Q: The target is an SCP2 domain-containing protein, with this sequence: MNKRMVLGSDEYLSKFKEKINSDKEYAELASSVDDSYTLVLQSEPDKGIQETRVVGFEIKEGKMTDIWTGERETSFILSAPYRVWVDILLGKIGANRAFITRKLSIKGNMPRLLKTAKATDKLVTLLRELPTEFHGEYKSKSFG

The starting minibinder is: MDFTPPEEITDPELREKYREYLEGLKDLYRLYLEVEGELGREEAERIFRKWKRLLDEDFREKAR

This is the structural model for those sequences.
Amino acid sequence: MNKRMVLGSDEYLSKFKEKINSDKEYAELASSVDDSYTLVLQSEPDKGIQETRVVGFEIKEGKMTDIWTGERETSFILSAPYRVWVDILLGKIGANRAFITRKLSIKGNMPRLLKTAKATDKLVTLLRELPTEFHGEYKSKSFG
Amino acid sequence: MDFTPPEEITDPELREKYREYLEGLKDLYRLYLEVEGELGREEAERIFRKWKRLLDEDFREKAR
């Protein structure tokens, strides 16, 4: 029986890495990527999201070579309230639209990130295939 | 390009959405310049057109 994994948990991160590293299309789209990413899921205490969660990962030559919790120095930092990450995972908003409308903050070399937009789109598609349990009031939006 | 000043919009909610739209355009122009310098004019114009469309669509949805 498959169970949902809590977003950002060790199990979730392990399955995320496995999903990326087994996908041939991602490997092709990300073949020139050599960057690391920090994702900041900002707290929303009034929605039951009591703490900010930070995860990170590194992509080299089409593979995720490392994934972790907590802060490290990385090529890019992507930050948003927890709800925005939920909306991206549910397909209610695209990451590019979230960025240009200021719901998602991105620090880093934007031209380099934009060159890998197709790899980013595929990565989000793969994340949507993971059975996911959200936190707080967003639990009702869990999927898979 | 002629843009209505936000102060001329009487509906406060619409006025705030329009201010956000204008800030998005400023951000997009800064991104255009950065991309043009690193990747060239053709790529910068391509990105600007695609992302301008996203901003326009977002504002139209908010203004309904």

A: Every structure and effect described here comes from computational prediction rather than measurement.

Q: What happens with phenylalanine in place of the binder's Trp51?

A: The edit is predicted to be strongly beneficial, and this candidate becomes the current lead. From the binder's second helix, tryptophan lies against the target's Asn96, Phe99, Ile100 and Leu114. Phenylalanine keeps all but Phe99, while the binder's Glu38 gains a hydrogen bond to the target's Asn109. The smaller ring may settle more easily against this largely hydrophobic patch.

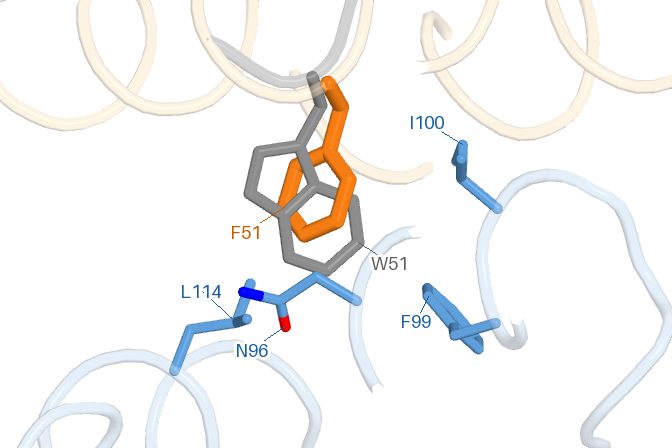
Phenylalanine (orange) in place of Trp51 (gray), with the target's Asn96, Phe99, Ile100 and Leu114 in blue. Throughout, dashed lines are the polar contacts of just the one model drawn; only those that persist from model to model count as bonds in the text.

Q: And glycine in place of Asp27, in the binder's first helix?

A: It scores far below the current lead. Aspartate forms a salt bridge with the target's Arg102, whereas the glycine candidate has no reliably predicted pose. Glycine offers no side chain for contact and may also loosen the helix.

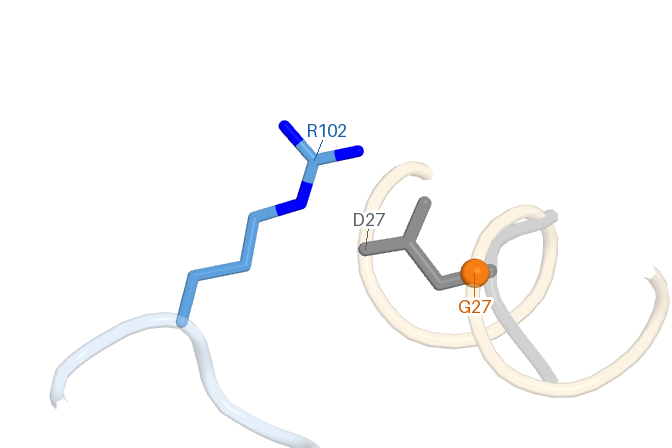
Glycine in place of Asp27, overlaid on the earlier pose, near the target's Arg102.

Q: How does arginine in place of the binder's Glu57 fare?

A: The predicted effect is strongly deleterious. Glutamate only grazes the target's Arg97, and with arginine the binder's placement becomes uncertain. Repulsion between the two positive side chains is a plausible cause.

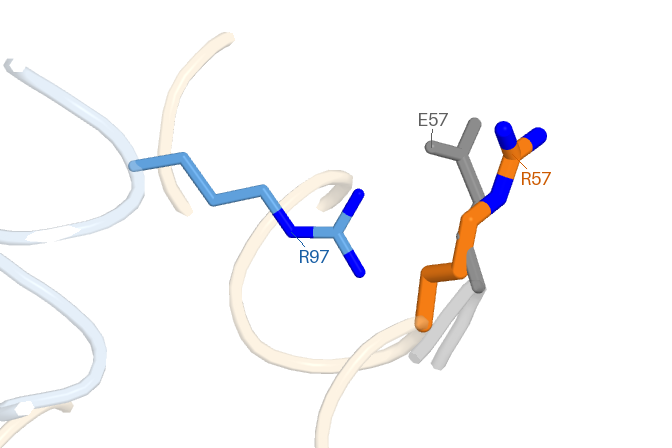
Arginine in place of Glu57, beside the target's Arg97.

Q: What about arginine in place of the binder's Asp27?

A: That is predicted to be neutral, so aspartate stays. The salt bridge to the target's Arg102 gives way to neighbouring like charges, but the new arginine lies along the target's Phe99, Ile100 and Arg102 and hydrogen-bonds to the Phe99 backbone. These contacts seem to compensate, suggesting that the salt bridge is replaceable.

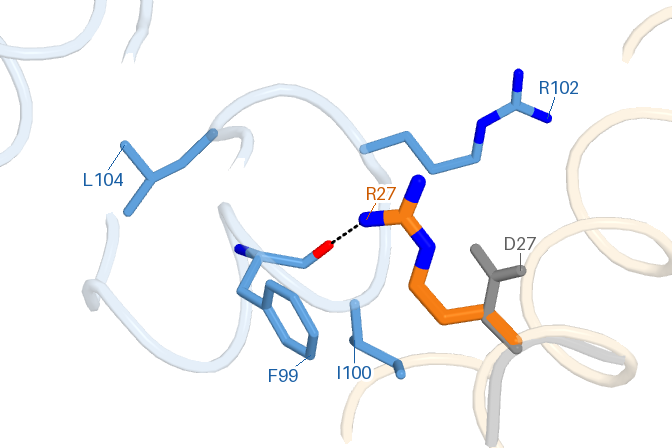
Arginine in place of Asp27, with the target's Phe99, Ile100, Arg102 and Leu104.

Q: What does isoleucine in place of Val35, in the binder's first helix, do?

A: This candidate scores far below the current lead. Both side chains rest on the target's Pro111, and the binder's Phe51 even gains contact with the target's Ala117. The contacts do not explain the drop.

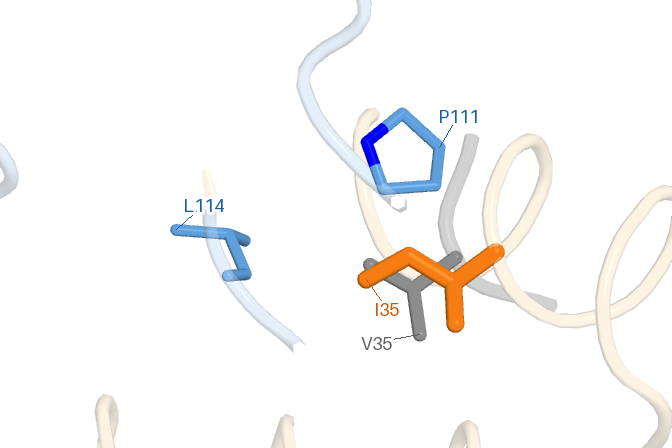
Isoleucine in place of Val35, near the target's Pro111 and Leu114.

Q: And tyrosine in place of Asp58, in the binder's second helix?

A: It is predicted to be highly deleterious. Aspartate nestles against the target's Arg97 and Thr101 and forms a salt bridge with that arginine. Tyrosine yields no dependable pose, perhaps because a bulky, uncharged ring suits this polar spot poorly.

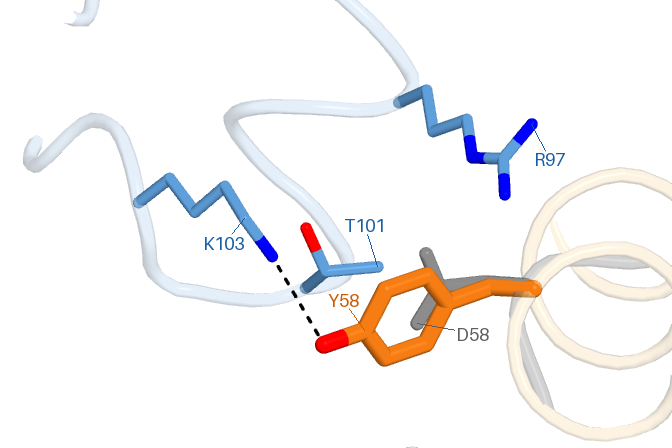
Tyrosine in place of Asp58, with the target's Arg97, Thr101 and Lys103.

Q: What comes of lysine in place of the binder's Glu34?

A: The prediction is neutral, and the edit is not kept. Either residue leans on the target's Pro111 from the first helix. That contact probably relies on the side chain's carbon stretch, whichever charge sits at its tip.

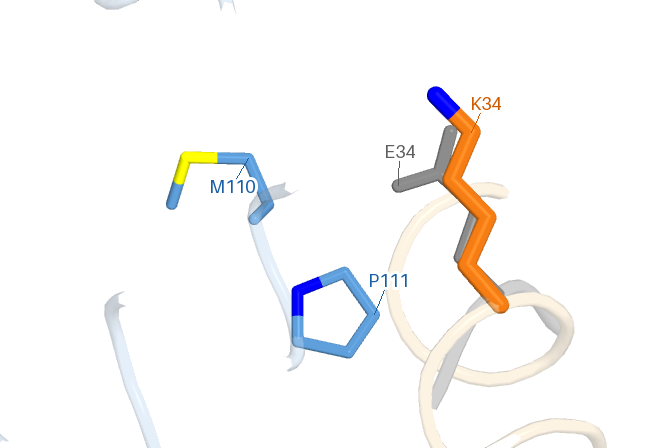
Lysine in place of Glu34, near the target's Met110 and Pro111.

Q: How about phenylalanine in place of the binder's Val35?

A: A large deleterious effect is predicted. Valine touches the target's Pro111, but with phenylalanine no pose can be trusted. Together with the isoleucine result, this suggests little room for anything larger than valine.

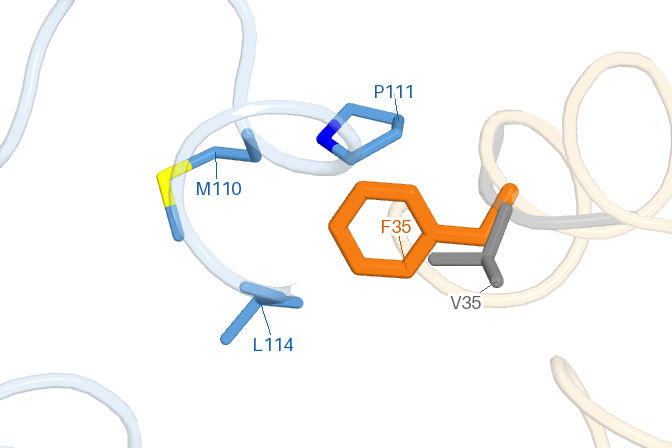
Phenylalanine in place of Val35, overlaid on the earlier pose, with the target's Met110, Pro111 and Leu114.

Q: What happens with glutamate in place of the binder's Lys62?

A: It scores far below the current lead. Lysine sits near the target's like-charged Lys103, and glutamate turns that into a salt bridge, but the pose shifts. The binder's Glu23 loses its salt bridge to the target's Arg102. The binder's Leu31 trades the target's Met110 for Pro111, Asp27 picks up Met110, and Arg30 replaces Glu34 against Pro111. This rearrangement apparently costs more than the new charge pair provides.

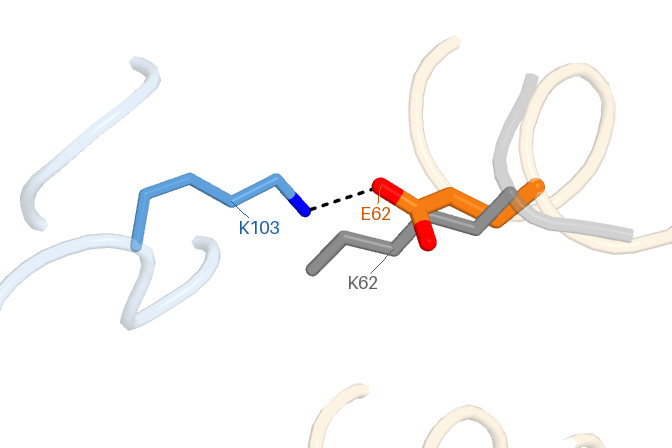
Glutamate in place of Lys62 near the target's Lys103, with the old binder overlaid on the new pose.

Q: And lysine in place of the binder's Leu54?

A: That is predicted to be strongly deleterious. Leucine, in the second helix, sits against the target's Asn96 and Arg97, while lysine leaves the pose unresolved. A positive charge beside Arg97 is probably a poor substitute for hydrophobic contact.

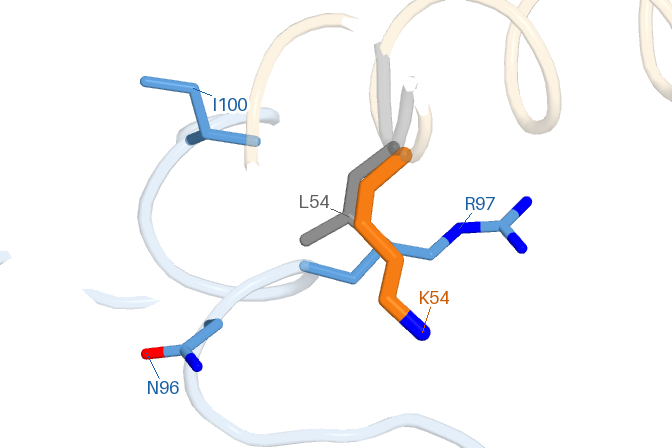
Lysine in place of Leu54, overlaid on the earlier pose, with the target's Asn96, Arg97 and Ile100.

Q: How does aspartate in place of the binder's Glu38 do?

A: The candidate scores far below the current lead. From the first helix, glutamate hydrogen-bonds to the target's Asn109 and touches Pro111; aspartate gives no reliable pose. The shorter side chain may hold its charge in a less comfortable position.

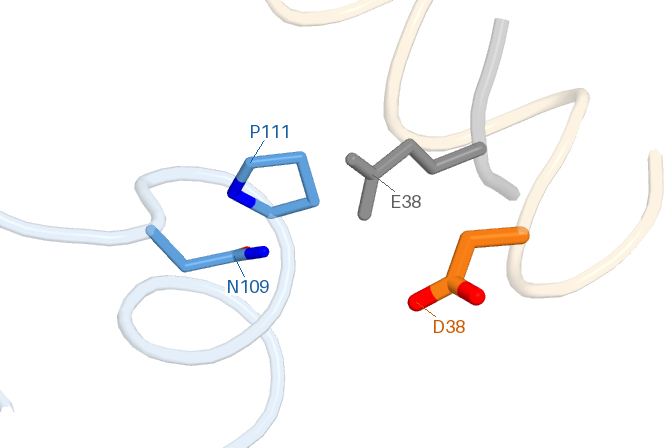
Aspartate in place of Glu38, near the target's Asn109 and Pro111.

Q: What about isoleucine in place of the binder's Leu54?

A: This edit is predicted to be beneficial and joins Phe51 in the current lead. Leucine contacts the target's Asn96 and Arg97, and isoleucine only Arg97. The branched shape may fit better while remaining hydrophobic, though the contacts alone do not account for the gain.

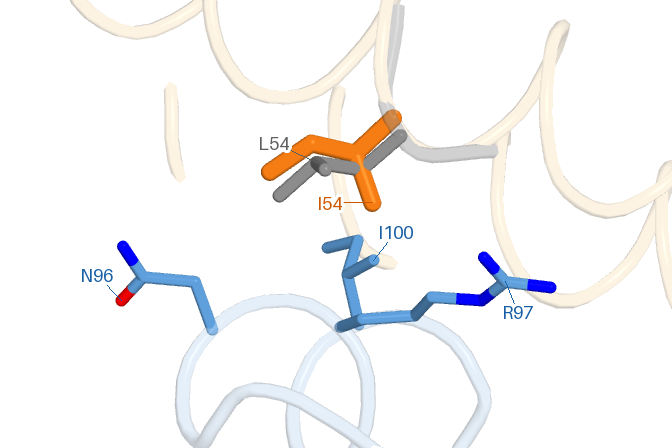
Isoleucine in place of Leu54, with the target's Asn96, Arg97 and Ile100.

Q: And proline in place of the binder's Asp27?

A: The predicted effect is severely deleterious. Where aspartate pairs with the target's Arg102, proline leaves the docking uncertain. Since arginine is tolerated here, distortion of the first helix is a likelier cause than the missing negative charge.

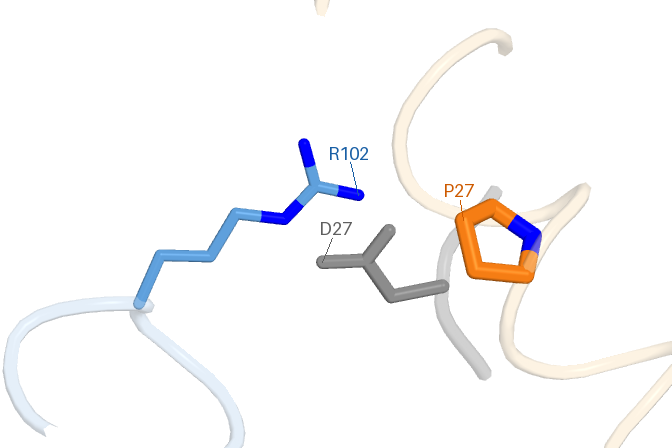
Proline in place of Asp27, near the target's Arg102.

Q: What does glutamate in place of the binder's Asp58 do?

A: It scores far below the current lead. Aspartate fits against the target's Arg97 and Thr101, with a salt bridge to the former. Glutamate has the same charge yet produces no trustworthy pose, so side-chain length seems to matter here.

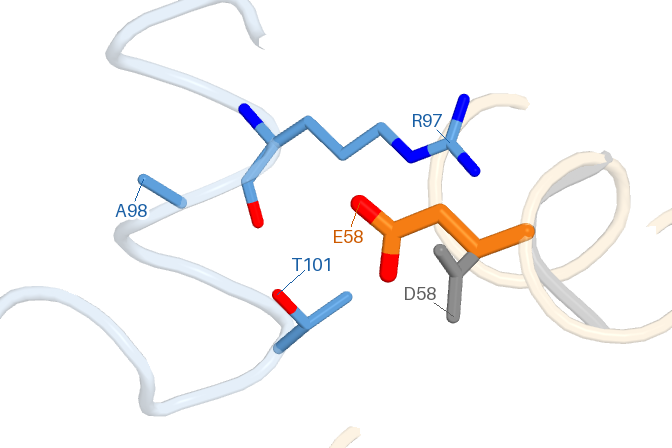
Glutamate in place of Asp58, overlaid on the earlier pose, with the target's Arg97, Ala98 and Thr101.

Q: How about tyrosine in place of the binder's Leu28?

A: That edit is predicted to be strongly deleterious. Both residues only brush the target's Ile100. Elsewhere, the binder's Leu31 trades the target's Leu114 for Phe99, its Ile54 reaches Ile100, and its Glu38 loses the hydrogen bond to Asn109. The larger ring may disturb how the helices sit.

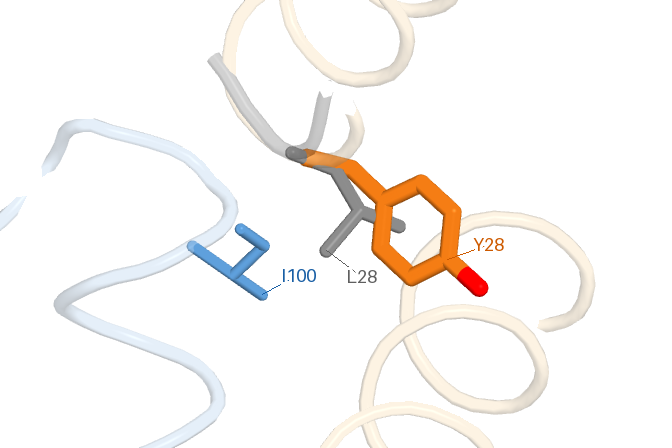
Tyrosine in place of Leu28, beside the target's Ile100.

Q: What happens with isoleucine in place of the binder's Glu61?

A: This one scores far below the current lead. Glutamate, late in the second helix, forms a salt bridge with the target's Arg97, which isoleucine hardly reaches. The hydrogen bond from the binder's Glu38 to the target's Asn109 also disappears. Arg97 appears to need this acidic partner.

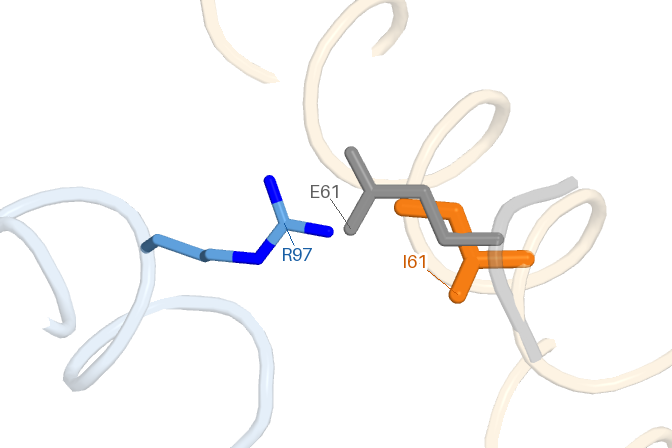
Isoleucine in place of Glu61, near the target's Arg97.

Q: And lysine in place of the binder's Glu61?

A: A strongly deleterious effect is predicted. Lysine puts a like charge where glutamate pairs with the target's Arg97, and no dependable pose emerges. Both replacements point to the value of that salt bridge.

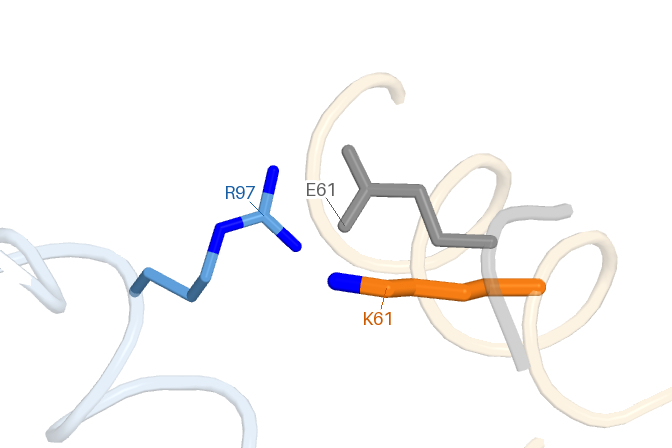
Lysine in place of Glu61, near the target's Arg97.

Q: What comes of asparagine in place of the binder's Glu38?

A: It is predicted to be neutral, and glutamate stays. Asparagine keeps the contact with the target's Pro111 without the hydrogen bond to Asn109, so that bond seems dispensable. Asparagine is about aspartate's size, which suggests that aspartate's problem is carrying a charge on so short a side chain.

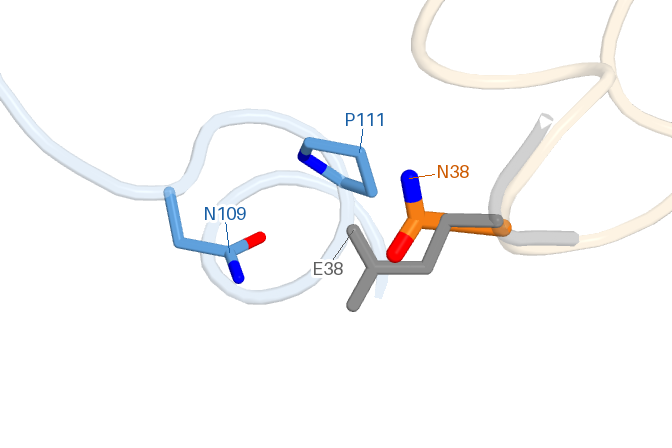
Asparagine in place of Glu38, with the target's Asn109 and Pro111.

Q: How does phenylalanine in place of the binder's Asp27 fare?

A: It scores above the current lead and takes over. Instead of a salt bridge to the target's Arg102, the ring lies against Phe99, Ile100 and Arg102. The binder's Glu20 gains a backbone hydrogen bond with Arg102, and its Ile54 reaches Ile100. The binder's Glu23 loses its own salt bridge to Arg102, while its Arg30 no longer sits near that like charge. Covering this partly hydrophobic surface appears to outweigh the lost charge pairs.

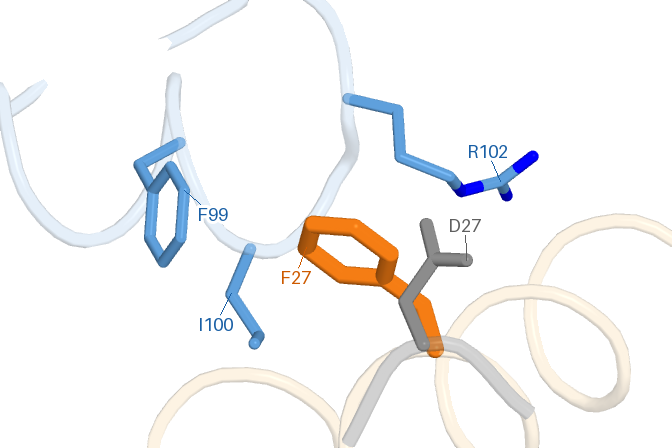
Phenylalanine in place of Asp27, with the target's Phe99, Ile100 and Arg102.

Q: Which design is best overall?

A: The one carrying Phe27, Phe51 and Ile54, which scores far above the start and has a confidently predicted interface. Its sequence is: MDFTPPEEITDPELREKYREYLEGLKFLYRLYLEVEGELGREEAERIFRKFKRILDEDFREKAR

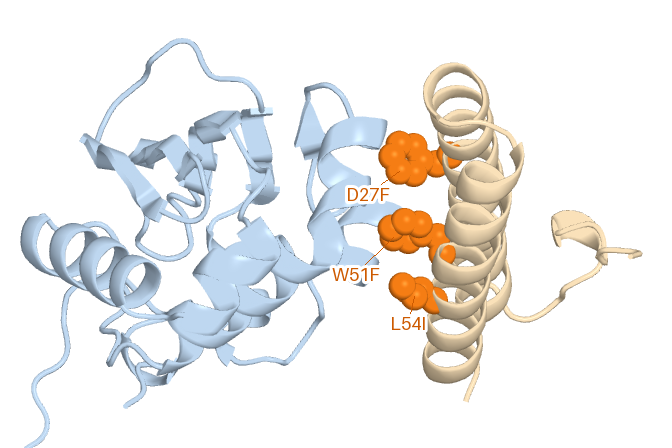
The final complex, with the target in pale blue, the binder in pale orange and the changed side chains as orange spheres.

Q: What does this target want from a binder?

A: The predictions favor hydrophobic cover for the target's Phe99, Ile100, Met110 and Leu114. On the binder, that means phenylalanine at 27 and 51 and isoleucine at 54, supported by Leu28, Leu31, Ile47 and Leu55. They also favor acidic partners for the target's Arg97: aspartate specifically at 58, and glutamate at 61. Near the target's Pro111, binder position 34 accepts glutamate or lysine, and 38 accepts glutamate or asparagine but not aspartate.

The predictions disfavor positive charges at binder positions 54, 57 and 61, glycine or proline at 27, and extra bulk at 28, 35 and 58. They also weigh against glutamate at 62, where a new salt bridge comes with a shifted pose.